The target is a DinB-like domain-containing protein from the Bacteroidota/Chlorobiota group.

Target sequence: MRTIPKADPSEIAPFYHGYLQMITEPDVMQALHSRLSAVLTLWGTLPPAKHDHAYADGKWTVKEVLGHIIDTERVMAYRALAFGRGETQPLPGFNENDYVKNALFQRRTLPDLLAEFEMVRKSSILLFANMSDEKLACQGIASGSPVTVRALASVILGHELHHSRILQERYL

Starting nanobody, numbered sequentially along its chain: EVQLQASGGGLVQAGGSLRLSCAASRSIDPEDQFGWYRQAPGKQRELVASIAIFAGIKYPDSVKGRFAISRDNAENTVYLQMNSLKPEDTAVYYCNTRDGSRGEFWGQGTQVTVSS

Computed backbone of the complex, before any changes:
């Protein structure tokens, strides 16, 4: 399995630097793989009473946060696919609040969402693992800002780490 | 639960600049979404800038190229830099935030008056 280093801050807009700071692992590919088991354990052992819990009025429930993690990984993986395949047009941003609202995650079970997370993460790993160094260095425009393909792997990892930390700190 | 404090309004000559600030009462999460809105007398409140990590930065055509939204997470503050101001920009300016899902919170307005 190839290695991918944590992205340099110059490879992505400052908005994402907080996600980069969550990453302590030297190899993002290994971390993406190991985080699959960590997410399944952390989120999968939550008592049923927590599945629809929100720590404050107006906040997402546990299921909605996990759904947001899944949605975001798909968007970042699509950007990586597109730019790695030579896409030259800017790609749009997305409104995560609208996505969560329209997804109706409250109608799904947490185990079902975790199964989806596993499949999406495995797909992401295969996508990045099979890219050359040249393709990983490709740059595109997403949400109005430049980003490299390899930086998108760092965003996937750091974003999940960010939300898993919030789960442990605020939801339990 | 979050309180927003807007400031920095005032009187300025056309062509001038102002910088508005919106201070949040708590630490800003990377995924907090912020917007600046304005309301002129007799008009509906309209968006003039928004900033969101995944949706990006947006401006309506009326201010694009003249206004710039930014955020400083260390200072828990969102800014609106307004350049090349016109009398038509005269309004009460409001900031808001959407906090992580379905919540929306508004700051008190600050008056901006642009003289000809």
């Amino acid at each position: 399995m190839r290695t991918i280093p944590k992205a340099d801050p110059s490879e992505i807009a400052p908005f994402y630097h907080g996600y980069l700071q969550m990453i302590t692992e030297p190899d993002v590919m290994q971390a993406l793989h190991s985080r699959l088991s960590a997410v399944l354990t952390l989120w999968g052992t939550l008592p049923p009473a927590k599945h629809d819990h929100a720590y404050a009025d107006g906040k997402w429930t546990v299921k909605e946060v996990l759904g947001h993690i899944i949605d975001t990984e798909r968007v970042m993986a699509y950007r990586a696919l597109a730019f790695g395949r030579g896409e030259t047009q800017p790609l749009p941003g997305f409104n995560e609040n609208d996505y969560v609202k329209n997804a109706l995650f409250q109608r799904r079970t947490l185990p079902d969402l975790l199964a989806e997370f596993e499949m999406v993460r495995k797909s992401s790993i295969l996508l990045f693992a099979n890219m050359s160094d040249e393709k990983l260095a490709c740059q595109g425009i997403a949400s109005g800002s430049p980003v490299t393909v390899r930086a998108l792997a760092s965003v996937i990892l750091g974003h999940e780490l960010h939300h898993s930390r919030i789960l442990q700190e605020r939801y339990l | 639960e979050v309180q927003l404090q807007a400031s920095g309004g005032g009187l300025v000559q056309a062509g001038g600049s102002l910088r508005l600030s919106c201070a949040a009462s708590r630490s800003i999460d990377p995924e907090d979404q912020f917007g600046w809105y304005r309301q002129a007398p007799g008009k509906q409140r309209e968006l003039v800038a928004s900033i969101a990590i995944f949706a990006g930065i947006k401006y309506p055509d009326s201010v694009k190229g003249r206004f710039a939204i930014s955020r400083d997470n260390a200072e828990n503050t969102v800014y609106l830099q307004m350049n090349s101001l016109k009398p038509e920009d005269t309004a009460v300016y409001y900031c808001n935030t959407r906090d992580g899902s379905r919540g929306e919170f508004w700051g008190q307005g600050t008056q901006v008056t642009v003289s000809s």

All structures and binding outcomes here come from computational predictions, not measurements.

Trial 1 applies P30E+F54I to the starting design, and predicted affinity is far lower. Originally, the binder's Pro30 in CDR1 rests against target Tyr19 and His162, while its Phe54 in CDR2 fills a pocket that includes target Tyr19, His68, Met76 and Phe94. The variant cannot be placed reliably. Losing the aromatic ring is a plausible cause, but the two changes cannot be separated.

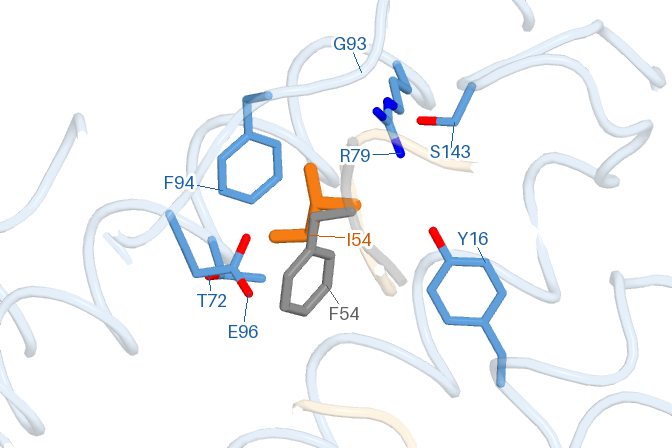
F54I is overlaid on the earlier pose near target Thr72, Phe94 and Glu96, with the old side chain gray, the new one orange and target residues blue. Here and below, any dashes link polar atoms that lie close in one sampled model; a bond that most other predictions lack is treated as absent in the text.

Trial 2, R26L+I53T+F54Y, gives a much poorer predicted binder, with no dependable pose. The binder's Ile53 had lain against target Phe15, Tyr16 and Tyr19, an aromatic patch that may suit polar threonine less well. Tyrosine at 54 also brings a hydroxyl that the pocket may not accommodate.

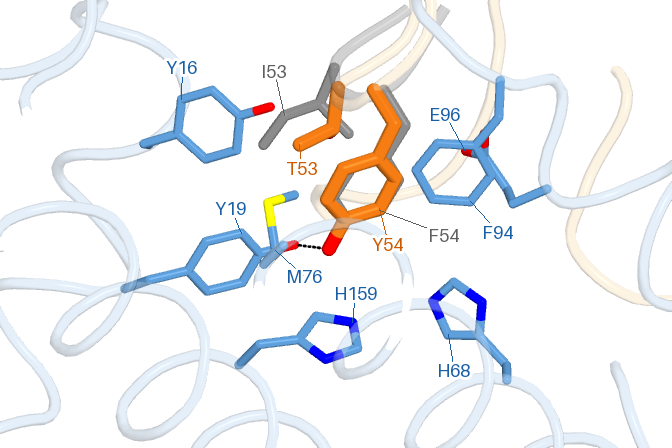
F54Y and I53T are shown with target Tyr16, Tyr19, His68 and Phe94.

With P30S+I51Y+I53L in trial 3, predicted affinity is lower. The binder's Ser30 only grazes target Tyr19 and His162. Its Tyr51 and Leu53 keep the earlier packing, but the backbone hydrogen bond to target Tyr16 disappears, as does the contact between binder Ile57 and target Phe15. A looser fit on this aromatic surface probably contributes.

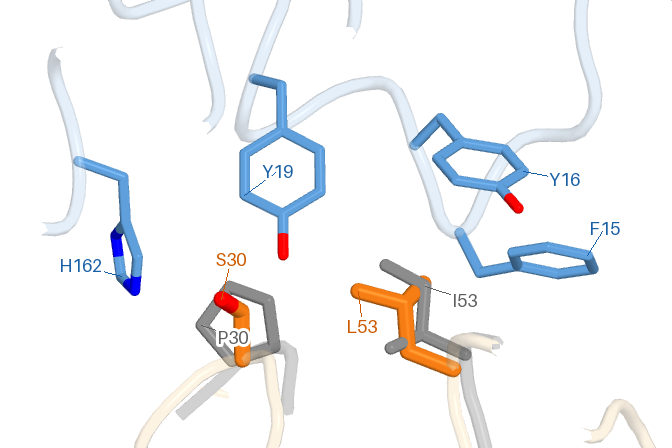
I53L and P30S appear beside target Phe15, Tyr16, Tyr19 and His162.

Trial 4, R26D+R98A, is predicted to be harmless but brings no gain, so the starting design stays. The binder's Arg26 had sat near the like charge of target Lys59, and its Arg98 had brushed target Asn97. Neither replacement makes a lasting contact. Any relief from repulsion may be offset by the loss of the salt bridge from binder Asp99 to target Lys59.

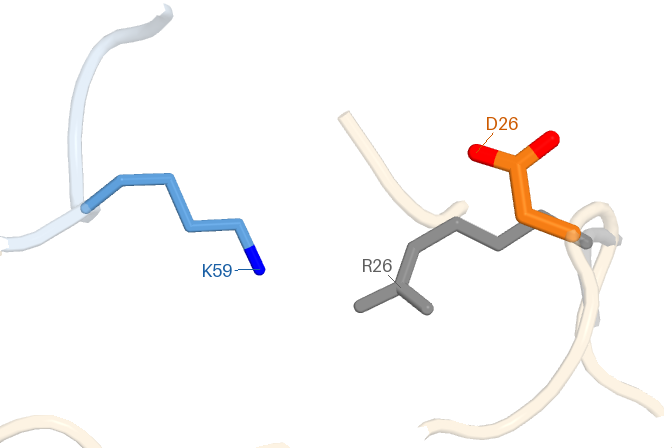
R26D is shown with target Lys59.

In trial 5, E31Y+R102Y is predicted to be very harmful. The binder's Glu31 had hydrogen-bonded to target Tyr19, His68, His159 and His163, and its Arg102 in CDR3 had paired with target Glu64. No convincing pose remains. A bulky tyrosine probably cannot stand in for a carboxylate among those histidines, though the lost arginine could also matter.

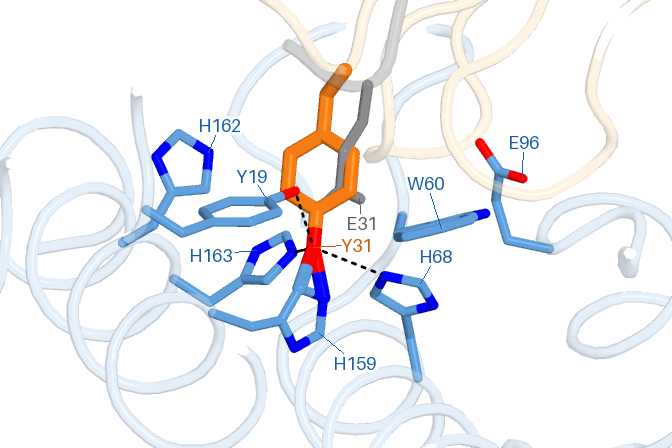
E31Y is drawn among target Tyr19, His68, His159 and His163.

Trial 6 tries E31Y+G56D, and predicted affinity is again far lower. The binder cannot be placed with confidence even though its Arg102 is intact, and its Gly56 had only skimmed target Ser143. Suspicion falls on the shared E31Y, although neither trial isolates it.

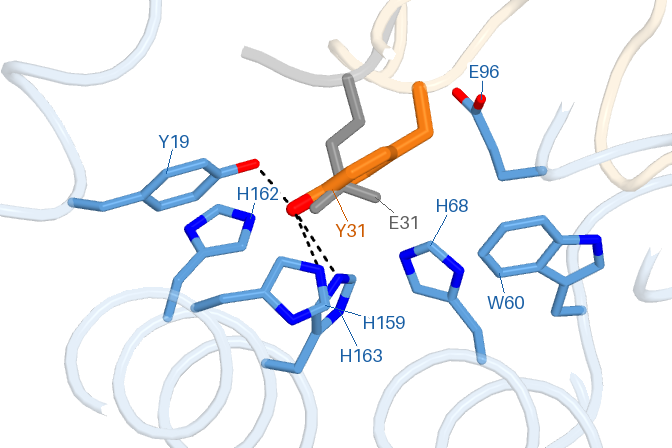
E31Y is seen with target Trp60, His68, Glu96 and His163.

Trial 7, I51V+A55Y+D99E, leaves predicted affinity about the same and is not kept. The binder's shorter Val51 loses touch with target Phe15, while its Tyr55 retains the backbone hydrogen bond with target Phe94 and adds packing there and on Asn95. Binder Glu99 preserves the salt bridge to target Lys59. Small gains and losses may cancel.

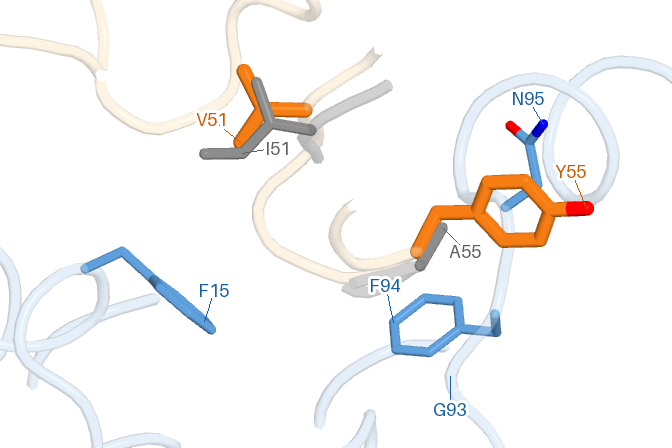
A55Y and I51V are shown near target Phe15, Phe94 and Asn95.

For G100T+G103S in trial 8, the prediction is essentially unchanged. The binder's Gly100 had made a backbone hydrogen bond to target Trp60, whereas Thr100 only brushes that loop. Binder position 103 gives up a faint contact with target Gly58. Neither interaction seems essential here.

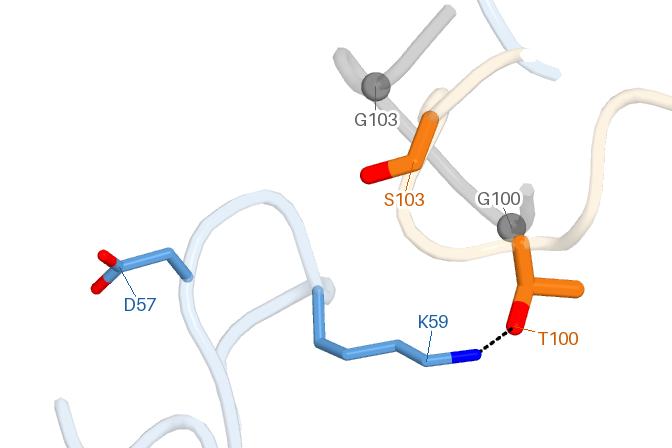
G100T and G103S appear with target Asp57 and Lys59.

Trial 9, P30I+G100N, yields a far better predicted binder and becomes the best design so far. The binder's Ile30 keeps proline's contacts with target Tyr19 and His162 and extends to Tyr16 and Gly18. Its Asn100 lies against target Trp60, with a hydrogen bond between their backbones. A branched hydrophobic side chain seems to cover the aromatic patch more fully, but either change could supply the gain. Both are carried forward.

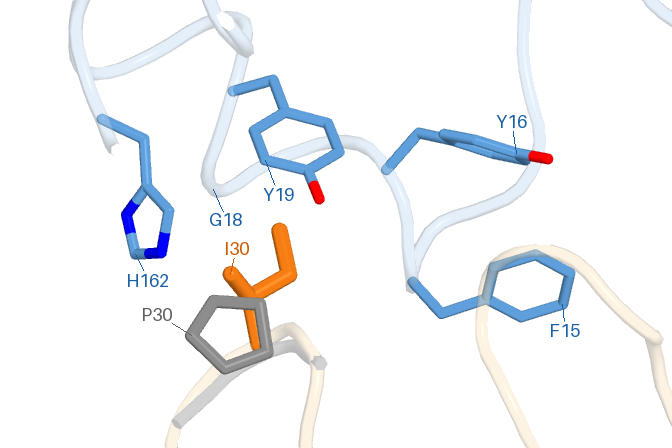
P30I is shown against target Tyr16, Gly18, Tyr19 and His162.

Trial 10 adds F54M+G56Y to that design, and predicted affinity is far lower. The variant has no reliable pose. Methionine is hydrophobic, but may not fill the target's pocket as the flat ring of binder Phe54 does. Replacing binder Gly56 with a large residue could also distort CDR2.

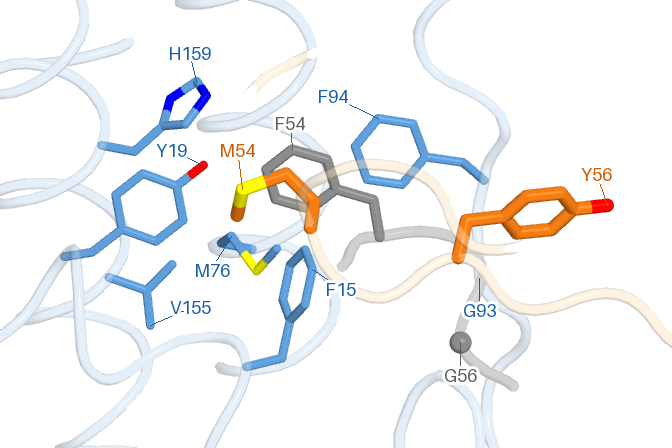
F54M and G56Y are drawn with target Tyr19, Met76, Phe94 and His159.

In trial 11, I30H+R98D+S101Q is predicted to be very harmful. The binder's His30 no longer reaches target Tyr16. Its position 98 trades contacts with target Asn97 and Asp98 for a salt bridge to Lys59, and its position 101 moves from target Lys59 toward Val65, His163 and Ile166. Meanwhile binder Asp99 loses its salt bridge, and binder Arg102 its backbone bond to target Gly58. The new contacts apparently do not repay the disturbance to CDR3.

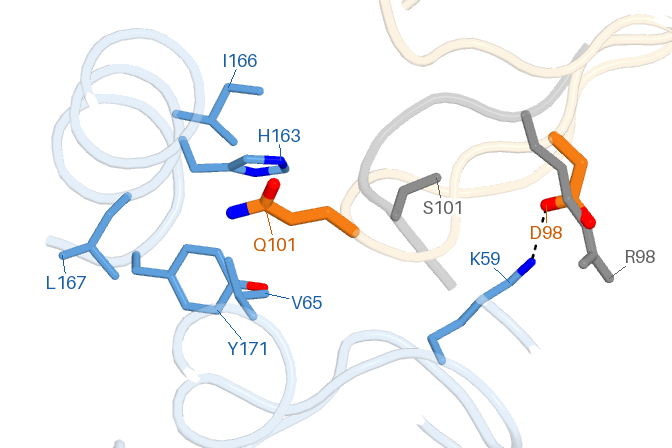
S101Q and R98D are shown near target Lys59, Val65, His163 and Ile166, with the old binder overlaid on the new pose.

Trial 12, F54S+N100I, produces a much poorer predicted binder that cannot be positioned with any certainty. Serine would leave the pocket around binder Phe54 largely empty, and isoleucine might sit differently from Asn100 against target Trp60. The empty pocket seems the likelier problem.

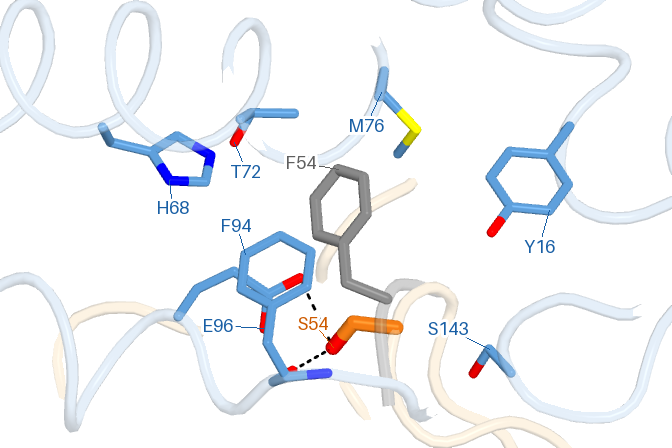
F54S appears among target His68, Thr72, Met76 and Phe94.

With I30F+E31D+R102T in trial 13, predicted affinity is far lower. The binder's Asp31 bonds to target Tyr19 and His162 but misses His68, His159 and His163, suggesting that glutamate's reach matters as well as its charge. Binder Phe30 also loses target Tyr16, and binder Thr102 lacks the salt bridge to target Glu64, so the blame may be shared.

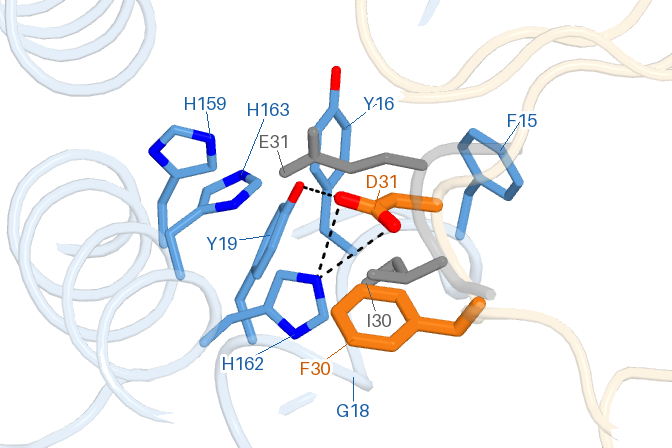
E31D and I30F are shown with target Tyr19, His159, His162 and His163.

Trial 14, Q33K+A55S+S101G, is predicted to be helpful, and all three changes join the best design so far. The binder's Gln33 had hydrogen-bonded to target Glu96; Lys33 forms a salt bridge with it and bonds to target Asn97. Binder Ser55 keeps the backbone bond with target Phe94, and binder Gly101 exchanges packing on target Lys59 for a backbone bond to Asn97. The charge pairing is an attractive explanation, though it is not tested alone.

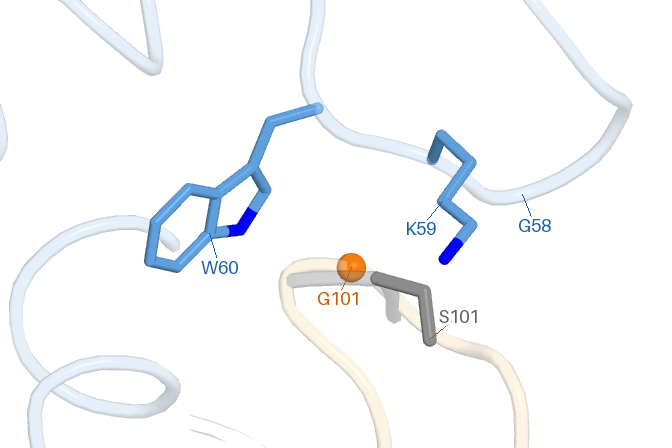
S101G is drawn beside target Gly58, Lys59 and Trp60.

Trial 15 introduces E31L+I51V+G101E, giving a much poorer predicted binder. The pose shifts, and binder Leu31, whose side chain cannot hydrogen-bond, merely grazes target Phe15. Binder Val51 still meets that ring and Glu101 finds target Lys59 and Ile166, but the binder's Asp29 and Lys33 lose their links to target His162 and Glu96, respectively. Removing Glu31 plausibly unseats CDR1.

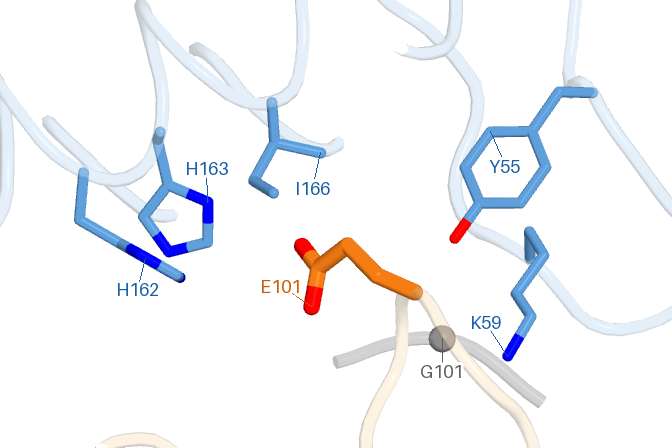
G101E is shown near target Tyr55, Lys59 and Ile166, with the old binder overlaid on the new pose.

Trial 16, I51M+G101R+G103S, makes no real difference to predicted affinity and is set aside. The binder's Met51 still contacts target Phe15, and its Ser103 makes no stable contact. Binder Arg101 gains a salt bridge to target Glu64 while binder Asp99 loses its own to target Lys59, perhaps an even exchange.

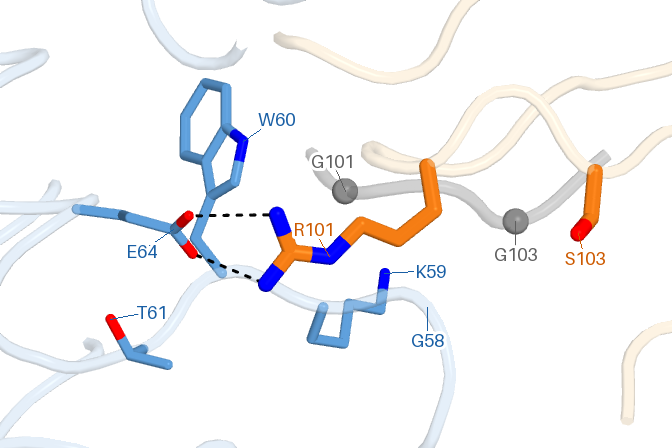
G101R and G103S appear with target Gly58, Lys59, Trp60 and Glu64.

In trial 17, K33R+G101I is predicted to be harmless, without displacing the best design so far. The binder's Arg33 retains the salt bridge to target Glu96, though not the bond to Asn97, which suggests that either positive side chain can serve. Binder Ile101 settles against target Gly58 as neighboring CDR3 contacts rearrange.

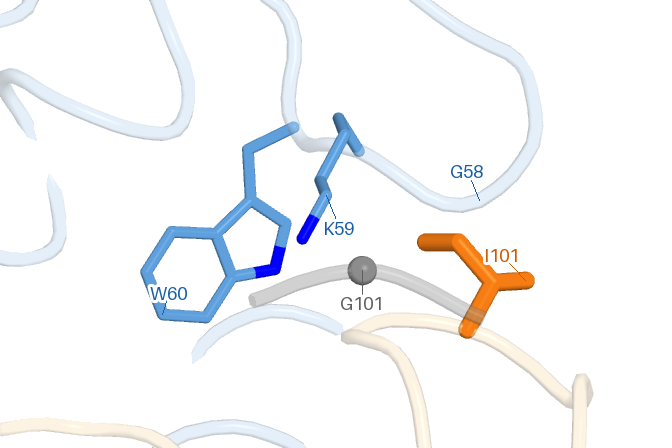
G101I is shown beside target Gly58, Lys59 and Trp60.

Trial 18 applies E31D+G56L, and predicted affinity is far lower. No trustworthy pose emerges. Shortening binder Glu31 probably withdraws its carboxylate from the target's histidines, as in trial 13, although leucine in place of binder Gly56 may add strain of its own.

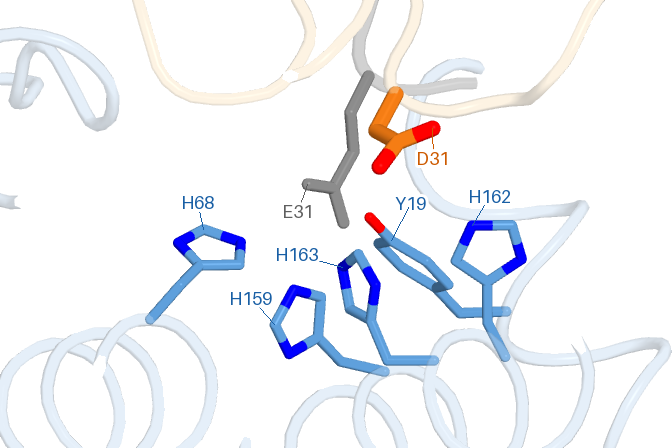
E31D is drawn with target Tyr19, His68, His159 and His163.

The best design overall comes from trial 14. It carries P30I+Q33K+A55S+G100N+S101G, has a confidently modelled interface, and is a far better predicted binder than the start.

Final sequence: EVQLQASGGGLVQAGGSLRLSCAASRSIDIEDKFGWYRQAPGKQRELVASIAIFSGIKYPDSVKGRFAISRDNAENTVYLQMNSLKPEDTAVYYCNTRDNGRGEFWGQGTQVTVSS

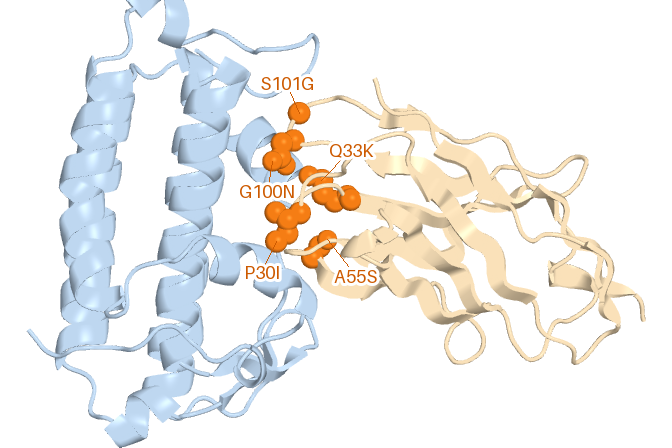
The whole final complex is shown with the target pale blue, the binder pale orange and the side chains that differ from the start as orange spheres.

Against this target, the predictions favor a binder built on two apparent anchors. One is a glutamate at 31, long enough to bond with target Tyr19, His68, His159 and His163. The other is a phenylalanine at 54, filling the pocket beside target Met76 and Phe94. Every variant that replaces either fares far worse, even with a close relative, although each also carries other changes.

Around these anchors, the predictions favor isoleucines at binder positions 30 and 53 for the target's aromatic patch, and a positive side chain at 33 facing target Glu96. In CDR3, they favor Asn100 against target Trp60, with Arg102 holding its backbone bond to target Gly58. Binder position 55 bonds through its backbone and accepts small or large residues, and positions 51, 101 and 103 also tolerate some variety. The changes to avoid are replacing either anchor and, less certainly, putting polar residues at binder position 30 or anything larger than glycine at 56. New contacts at the edge are not predicted to make up for a disrupted core.